Student: The target is bovine nuclear nucleic acid-binding protein C1D, and the binder is a 70-residue minibinder. Where do they meet?

Target: MAGEGINEDYPVEIHEYLSTFENSIGAVDEMLKTMMSVSRNELLQKLDPLEQAKVDLVSAYTLNSMFWVYLATQGVNPKEHPVKQELERIRVYMNRVKEITDKKKAGKLDRGAASRFVKNALWEPKPKNASKVANKGKSKN

Starting binder: EKAIKREAIRELKKSLRKLRRWLKKELKEIEEDDDEDGKIKKLKIKFVKQMIRMVKEKEEYLQEEEEELQ

Predicted starting complex, target first:
């Protein structure tokens, strides 16, 4: 079953599969060249460590993914190959970096929103604000 | 943040070394298979060799990054 009969019996189907695979490899190869060019750029050396880690993680994920696709073209189930574990490991680190980045963005948004909220409350005081100010006066100390 | 980058570099070097060994094994198997169709064989060799080159280049890049961190 390992492809002896498949190769002999279905040449057109295999040709189309290989042609699709070749097109996909070309696209990934260009993407990797672009990513590695950015990684080698002196500007990348100036990025903070978090951004550098993102580039490295994406590069390695892409390379392992290309091997995943290759295994699929060979009739090997990539889910049963150790490459699955490597892709999962890399994804864990990608998620960690994403979480840290998201927390930094959320902190910035929270700070800006809090500042704007306080400003609006002070300049357009509703009865609630006036009431709360009076309560504060009572708790002086 | 430096600690996360250092850890990532270490783990990615391990992953890429495994990948390079898998690719070299596959290349050897492709070259030893005299029964495979010549067009398919050429495509497989082209892909695998290109992958090996790209993996080696990334391994070298990661090694340089690690040395710059310490």
């Amino acid at each position: 079953m390992a492809g002896e009969g498949i190769n002999e019996d279905y040449p057109v189907e295999i040709h189309e599969y290989l042609s699709t695979f070749e097109n996909s490899i070309g696209a990934v190869d260009e993407m990797l060249k672009t990513m590695m060019s950015v990684s080698r750029n002196e500007l990348l050396q100036k990025l903070d460590p978090l951004e550098q880690a993102k580039v490295d993680l994406v590069s390695a994920y892409t390379l392992n993914s290309m091997f995943w696709v290759y295994l699929a073209t060979q009739g090997v189930n990539p889910k049963e190959h150790p490459v699955k574990q490597e892709l999962e490991r890399i994804r864990v680190y990608m998620n960690r970096v994403k979480e840290i980045t998201d927390k930094k963005k959320a902190g910035k948004l929270d700070r800006g929103a809090a500042s704007r909220f306080v400003k609006n409350a002070l300049w357009e005081p509703k009865p609630k604000n006036a009431s709360k100010v009076a309560n504060k006066g009572k708790s002086k100390n | 943040e430096k600690a996360i980058k250092r850890e990532a570099i270490r783990e990615l070097k391990k992953s890429l070394r495994k990948l390079r060994r898998w690719l070299k094994k596959e290349l050897k198997e492709i070259e030893e298979d005299d029964d495979e169709d010549g067009k398919i064989k050429k495509l497989k060799i082209k892909f695998v060799k290109q992958m090996i080159r790209m993996v080696k280049e990334k391994e070298e890049y990661l090694q340089e990054e690690e040395e710059e961190l310490q």

Tutor: The binder's two helices lie against a mostly helical surface, hydrophobic in the middle and charged around the edges. All structures and binding outcomes here are computed predictions, not measurements.

Student: The starting binder is the current lead. Its Glu1 touches target Pro49, Leu50 and Lys104, its Phe47 sits against target Phe21, Ile25, Met66 and Tyr70, and its Gln50 hydrogen-bonds to target Asp29. What does E1N+F47L+Q50E do?

Tutor: Computed binding goes down sharply. Asn1 keeps only target Pro49, Leu47 keeps only target Phe21, and Glu50 has no stable partner. Losing the salt bridge to target Lys104, thinner packing and repulsion from target Asp29 could all contribute.

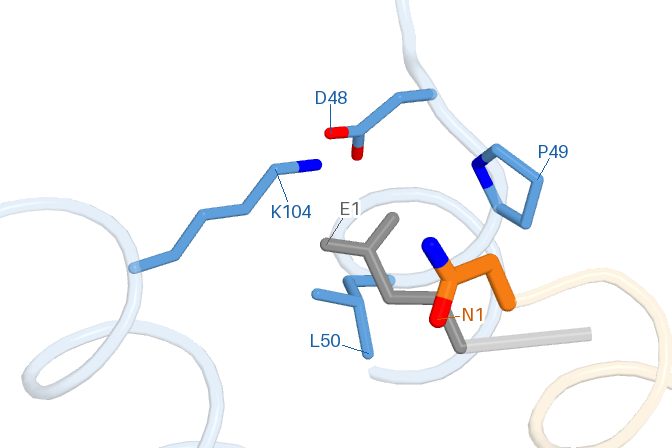
E1N beside target Asp48, Pro49, Leu50 and Lys104, with the old side chain gray, the new one orange and target residues blue. Throughout, dashed lines are the polar contacts of just the one model drawn; only those that persist from model to model count as bonds in the text.

Student: And F47I+E57D+K58M? Besides Phe47, this replaces binder Glu57 and Lys58, which form salt bridges with target Arg40 and Asp56, respectively.

Tutor: It ranks far worse. The binder cannot be placed reliably on the target, so there are no trustworthy contacts to explain the drop.

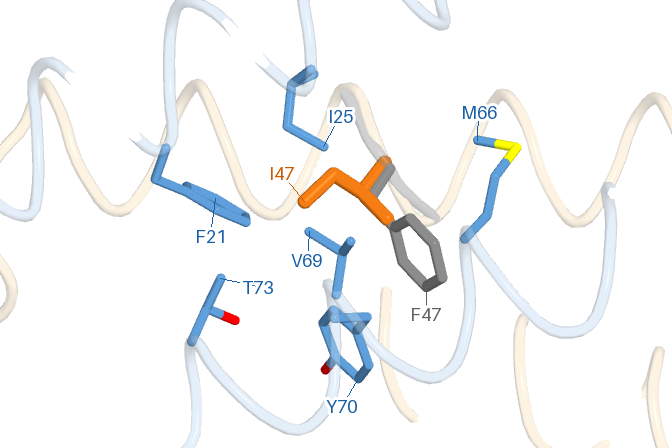
F47I near target Phe21, Ile25, Met66 and Tyr70, with the old binder laid onto the new pose.

Student: E1D+K44L+F47I+Q50K revisits binder positions 1, 47 and 50 and replaces Lys44, which touches target Tyr70 and hydrogen-bonds to target Gln74. How does it fare?

Tutor: This mutant also ranks far worse. Its placement is again uncertain, and no single mutation can be blamed.

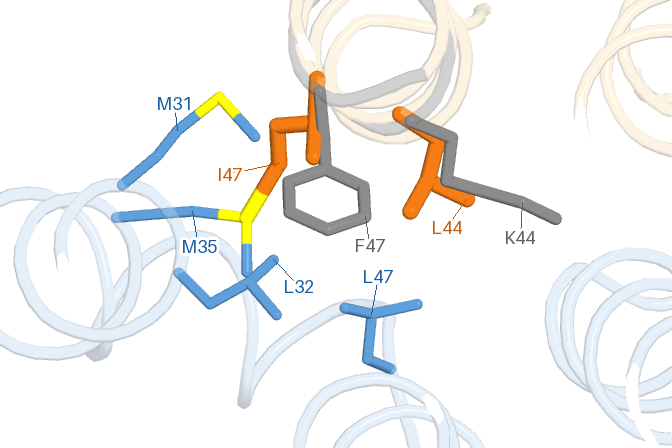
F47I and K44L with target Met31, Leu32, Met35 and Leu47, the old binder overlaid on the new pose.

Student: What about A8V+K18R+D37H? Binder Ala8 and Asp37 make no lasting contact, while Lys18 pairs with target Glu86.

Tutor: It ranks better and becomes the current lead. In the first helix, Val8 reaches target Ala53 and Leu57, and Arg18 keeps the salt bridge. His37, in the binder's loop, has no steady partner. Valine filling a hydrophobic gap is a plausible reason, though that mutation is not tested alone.

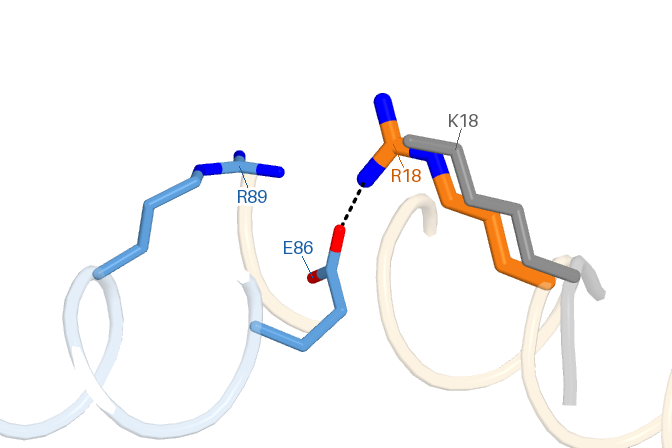
K18R beside target Glu86 and Arg89.

Student: Then E1D+Q50K+K58M? In the current lead, Glu1 pairs with target Lys104, Gln50 contacts target Val28 and Asp29, and Lys58 lies along target Asp56, Ser59 and Leu63.

Tutor: Computed binding goes up, and all three are carried forward. Asp1 keeps its salt bridge, Lys50 rests on target Ile25 and Asp29, and Met58 trades target Asp56 for Met35 and Met36. A positive charge near an acid and added hydrophobic contact may help. Each of these mutations also appears in a mutant that ranks far worse, so the combination matters.

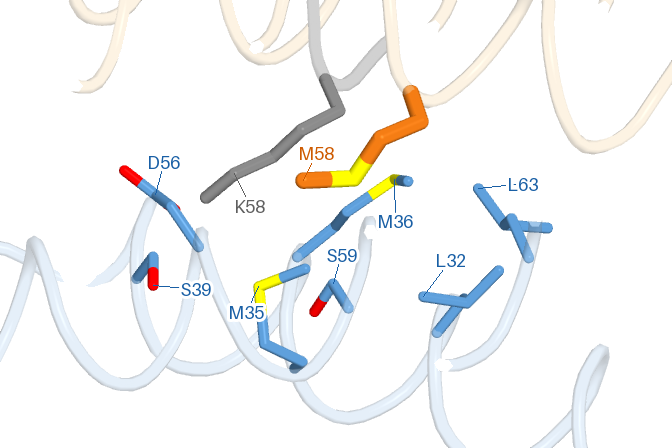
K58M among target Met35, Met36, Asp56, Ser59 and Leu63.

Student: Consider E7Q+L12Y+L43I+Y61W. Binder Glu7 bonds with target Tyr93 and Arg96, and Leu12 sits against target Asp56, Leu57, Ala60 and Ile90. Binder Leu43 grazes target Leu18, and Tyr61 covers target Met35, Met36 and Ser39.

Tutor: That ranks worse. Binder Ile43 and Trp61 gain contacts, but Gln7 loses the salt bridge to target Arg96, and Tyr12 leaves target Leu57 and Ile90. Binder Leu16 also comes off target Ala60 and Leu63, so the bulky tyrosine may be displacing the first helix.

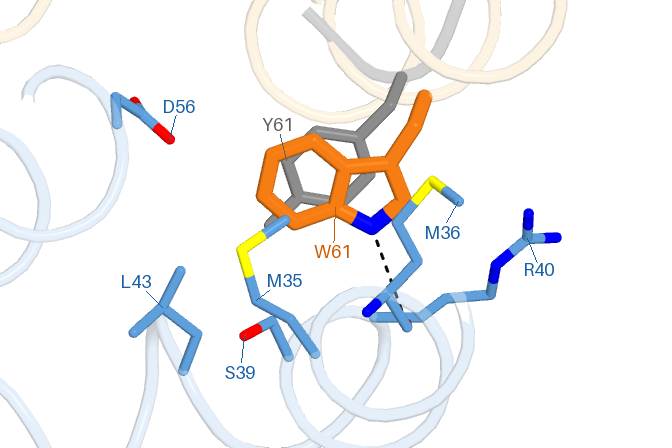
Y61W near target Met35, Met36, Ser39 and Leu43.

Student: What happens with L12A+I40V+M58L+E65D? Binder Leu12 and Met58 sit as described, Ile40 touches target Tyr10, and Glu65 is near the like-charged target Asp56.

Tutor: The ranking hardly moves, and the current lead stays. Ala12 only brushes the target, Leu58 loses target Met35 and Met36, and Val40 keeps its contact. Asp65 gains a salt bridge to target Arg40, which may offset the lost packing.

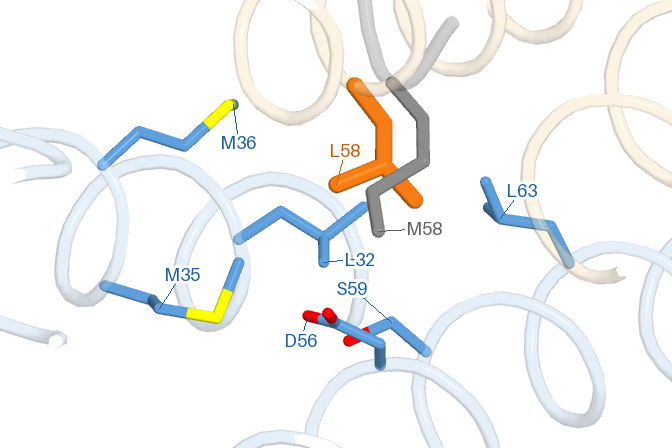
M58L beside target Met35, Met36, Ser59 and Leu63.

Student: And L12M+E26I+E57F+L62Y? Apart from Leu12, this changes binder Glu26, hydrogen-bonded to target Tyr70, Glu57, close to target Asp29, and Leu62, resting on target Asp56.

Tutor: Computed binding is about level, so nothing is kept. Met12 holds target Leu57, Ala60 and Ile90, Ile26 shifts to target Phe67, Phe57 meets target Leu32, Lys33 and Met36, and Tyr62 bonds to the target backbone. Lost hydrogen bonds to target Tyr70 and Tyr93 may cancel those gains.

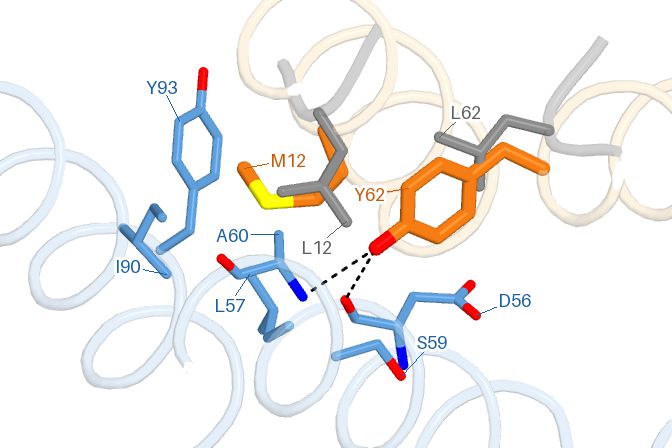
L12M and L62Y near target Asp56, Leu57, Ala60 and Ile90.

Student: How about L43Q+K49E+Y61M+E64A? Binder Leu43 skims target Leu18, Lys49 has no regular partner, Tyr61 hydrogen-bonds to target Ser39, and Glu64 pairs with target Arg40.

Tutor: It ranks about the same, leaving the current lead in place. Binder Gln43 is marginal, Glu49 and Ala64 make no stable contact, and Met61 leans on target Arg40. These positions seem tolerant, though a salt bridge gained between binder Glu11 and target Arg89 may compensate.

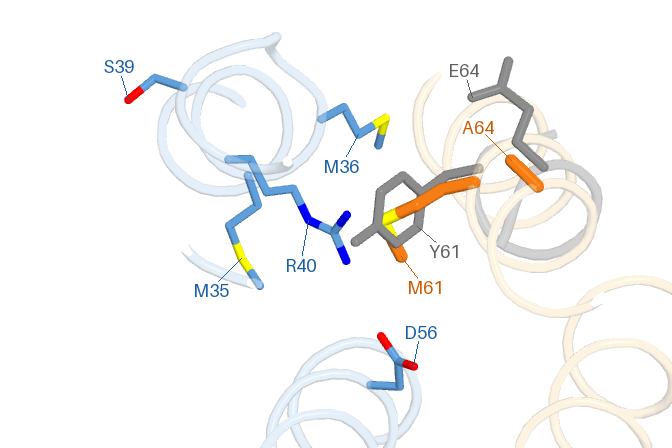
Y61M and E64A with target Met35, Met36, Ser39 and Arg40.

Student: In E26M+K39Q+K50W, the outgoing Glu26 bonds to target Tyr70, Lys39 touches target Tyr10, and Lys50 lies on target Ile25 and Asp29. What follows?

Tutor: Computed binding goes down. Met26 touches target Phe67 and Tyr70 without the hydrogen bond, Gln39 bonds to target Tyr10, and Trp50 adds target Val28 and Met66. Binder Leu16 loses target Ala60 and Leu63, so the local gains may come at a cost to the overall fit.

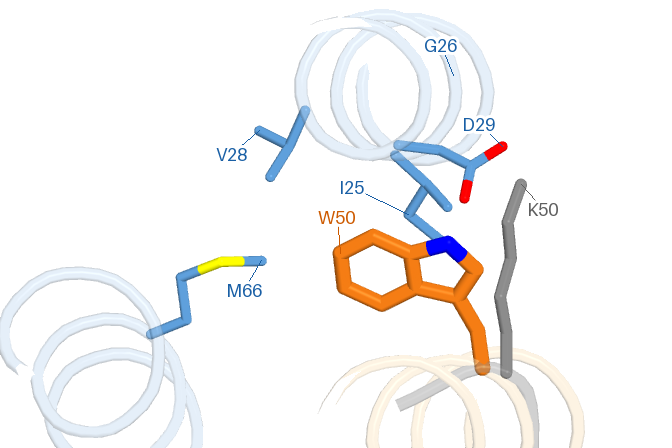
K50W among target Ile25, Val28, Asp29 and Met66.

Student: K5N+E11M+L12M lies wholly in the first helix. Along with Leu12, it replaces binder Lys5, which contacts target Pro49 and Gln52, and Glu11, which rests on target Tyr93. Where does it rank?

Tutor: Worse than the current lead. Met11 adds target Arg89 and Ile90, but Met12 loses that isoleucine and Asn5 loses the hydrogen bond to target Gln52. Asparagine may be too short to cover this patch.

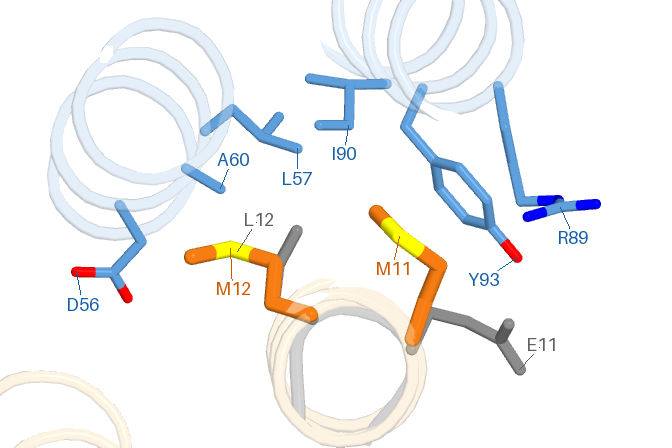
L12M and E11M near target Leu57, Ala60, Arg89, Ile90 and Tyr93.

Student: What of K39W+F47H+Y61L? Binder Lys39 touches target Tyr10, Phe47 now sits on target Leu18, Phe21, Glu22 and Ile25, and Tyr61 covers target Met35, Met36 and Ser39.

Tutor: This mutant ranks worse. Trp39 moves to target Ile6 and His15, His47 loses target Leu18, and Leu61 touches only target Arg40. Polar histidine probably suits its largely hydrophobic patch less well, but the other mutations may share the blame.

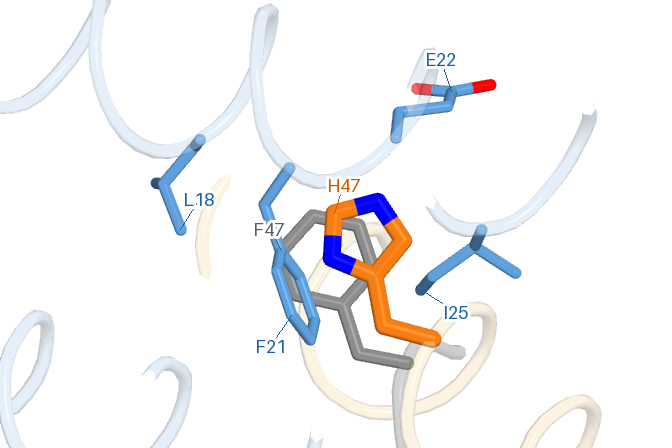
F47H against target Leu18, Phe21, Glu22 and Ile25.

Student: And S15V+K50Y+E57V? Binder Ser15 hydrogen-bonds to target Asn64 and Glu86, while binder Lys50 and Glu57 both lie near target Asp29.

Tutor: Computed binding goes down slightly. Val15 touches target Ile90 but has no hydroxyl for those bonds, a likely cost. Tyr50 keeps the lysine's neighbors, and Val57 meets target Met36, perhaps softening the loss.

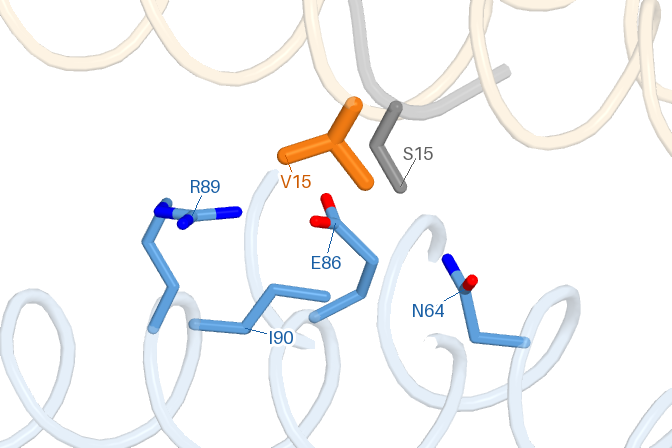
S15V with target Asn64, Glu86, Arg89 and Ile90.

Student: What does K2R+F47I+M58K+E68A do? Binder Lys2 grazes target Pro49, Phe47 occupies the patch around target Phe21, Met58 touches target Met35, Met36, Ser59 and Leu63, and Glu68 has no stable contact.

Tutor: It ranks better and takes over as the current lead. Arg2 settles on target Pro49, Ile47 holds target Leu18, Phe21 and Glu22, Lys58 regains the salt bridge to target Asp56, and Ala68 stays free. Binder Ile40 gains target His15, and binder Leu43 and Lys44 gain target Leu18, suggesting a better-seated second helix. F47I is thus acceptable in this setting, despite its presence in earlier large drops.

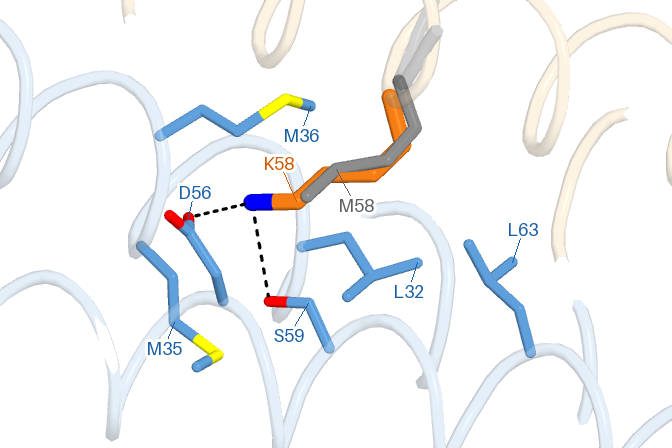
M58K beside target Met36, Asp56, Ser59 and Leu63.

Student: How about K5W+L43I+K46Y+Y61L? Binder Lys5 contacts target Pro49, Gln52 and Ala53, and Leu43 touches target Leu18. Binder Lys46 pairs with target Glu22, and Tyr61 lies over target Met36, Ser39 and Arg40.

Tutor: It ranks worse. Binder Trp5, Ile43 and Tyr46 all reach more of the target, but the salt bridge to target Glu22 is gone and Leu61 keeps only target Met36. Binder Ile4 and Val8 also lose contacts, hinting that the tryptophan unsettles its neighbors.

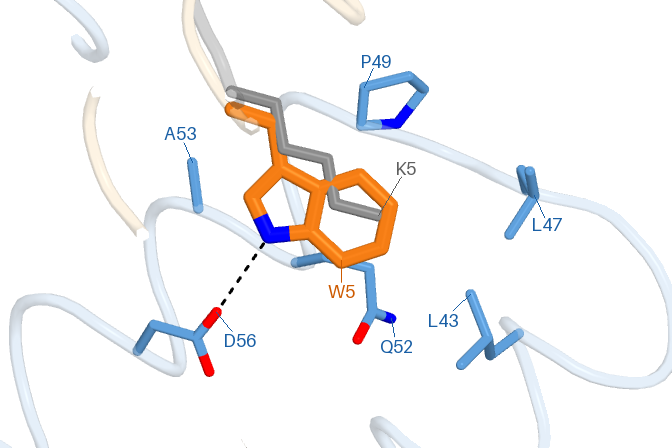
K5W among target Leu43, Leu47, Pro49, Gln52, Ala53 and Asp56.

Student: And K5L+H37D+Q70N? Besides that same Lys5, it changes binder His37, now touching target Tyr10, and the free terminal Gln70.

Tutor: Computed binding is essentially unchanged, and the current lead stands. Leu5 keeps the lysine's packing without its hydrogen bond, Asp37 still touches target Tyr10, and Asn70 stays free. The bond to target Gln52 therefore looks dispensable.

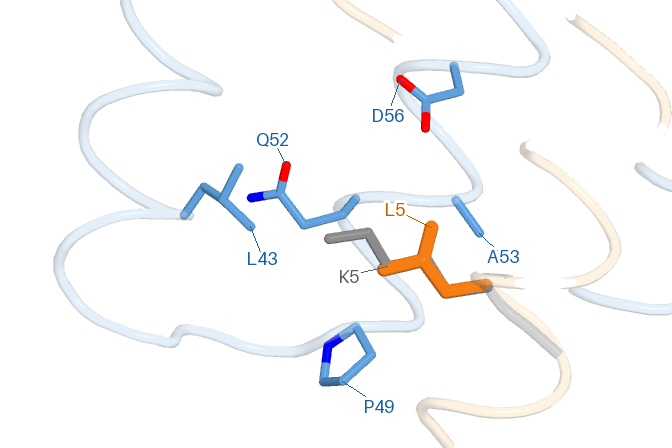
K5L near target Pro49, Gln52 and Ala53.

Student: Which design ranks best overall?

Tutor: The current lead, which ranks far better than the start. It carries E1D+K2R+A8V+K18R+D37H+F47I+Q50K+E68A, with position 58 back at lysine.

Final binder: DRAIKREVIRELKKSLRRLRRWLKKELKEIEEDDDEHGKIKKLKIKIVKKMIRMVKEKEEYLQEEEEALQ

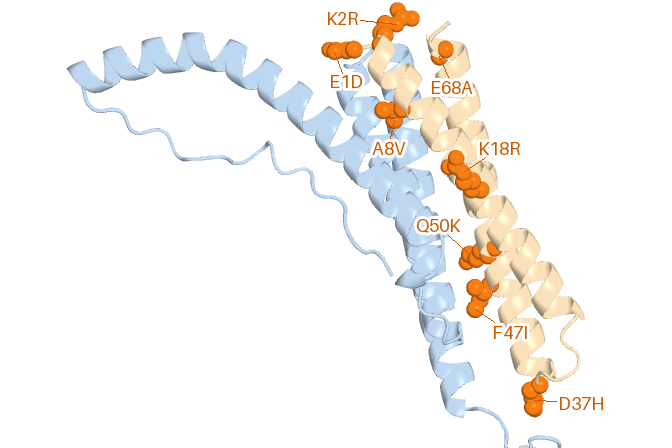
The whole final complex, with the target pale blue, the binder pale orange and side chains that differ from the start as orange spheres.

Student: So what does this target want from a binder?

Tutor: The predictions favor a hydrophobic face with matched polar edges. On the first helix, modest aliphatic side chains at 8, 12, 16 and 19 cover target Ala53, Leu57, Ala60 and Leu63, while Trp22 lies against target Phe67. On the second, Ile40 and a hydrophobic residue at 47 cover the target from Tyr10 to Glu22, and Met51 and Met54 meet target Ile25 and Met66. Binder positions 16, 19, 22, 51 and 54 are never varied, so their importance is inferred from contacts alone.

Around that face, the favored design has acids at 7 and 11 for target Arg96 and Arg89, and bases at 18, 46, 50 and 58 for target Glu86, Glu22, Asp29 and Asp56, although methionine also serves at 58. Binder Ser15 and Glu26 supply hydrogen bonds.

The predictions lean against bulky aromatics at binder positions 5, 12 and 50, histidine at 47, leucine at 61 and an acid at 50, though all are judged alongside other mutations. Extra contacts alone do not reliably raise computed binding, and a larger side chain may cost its neighbors their fit.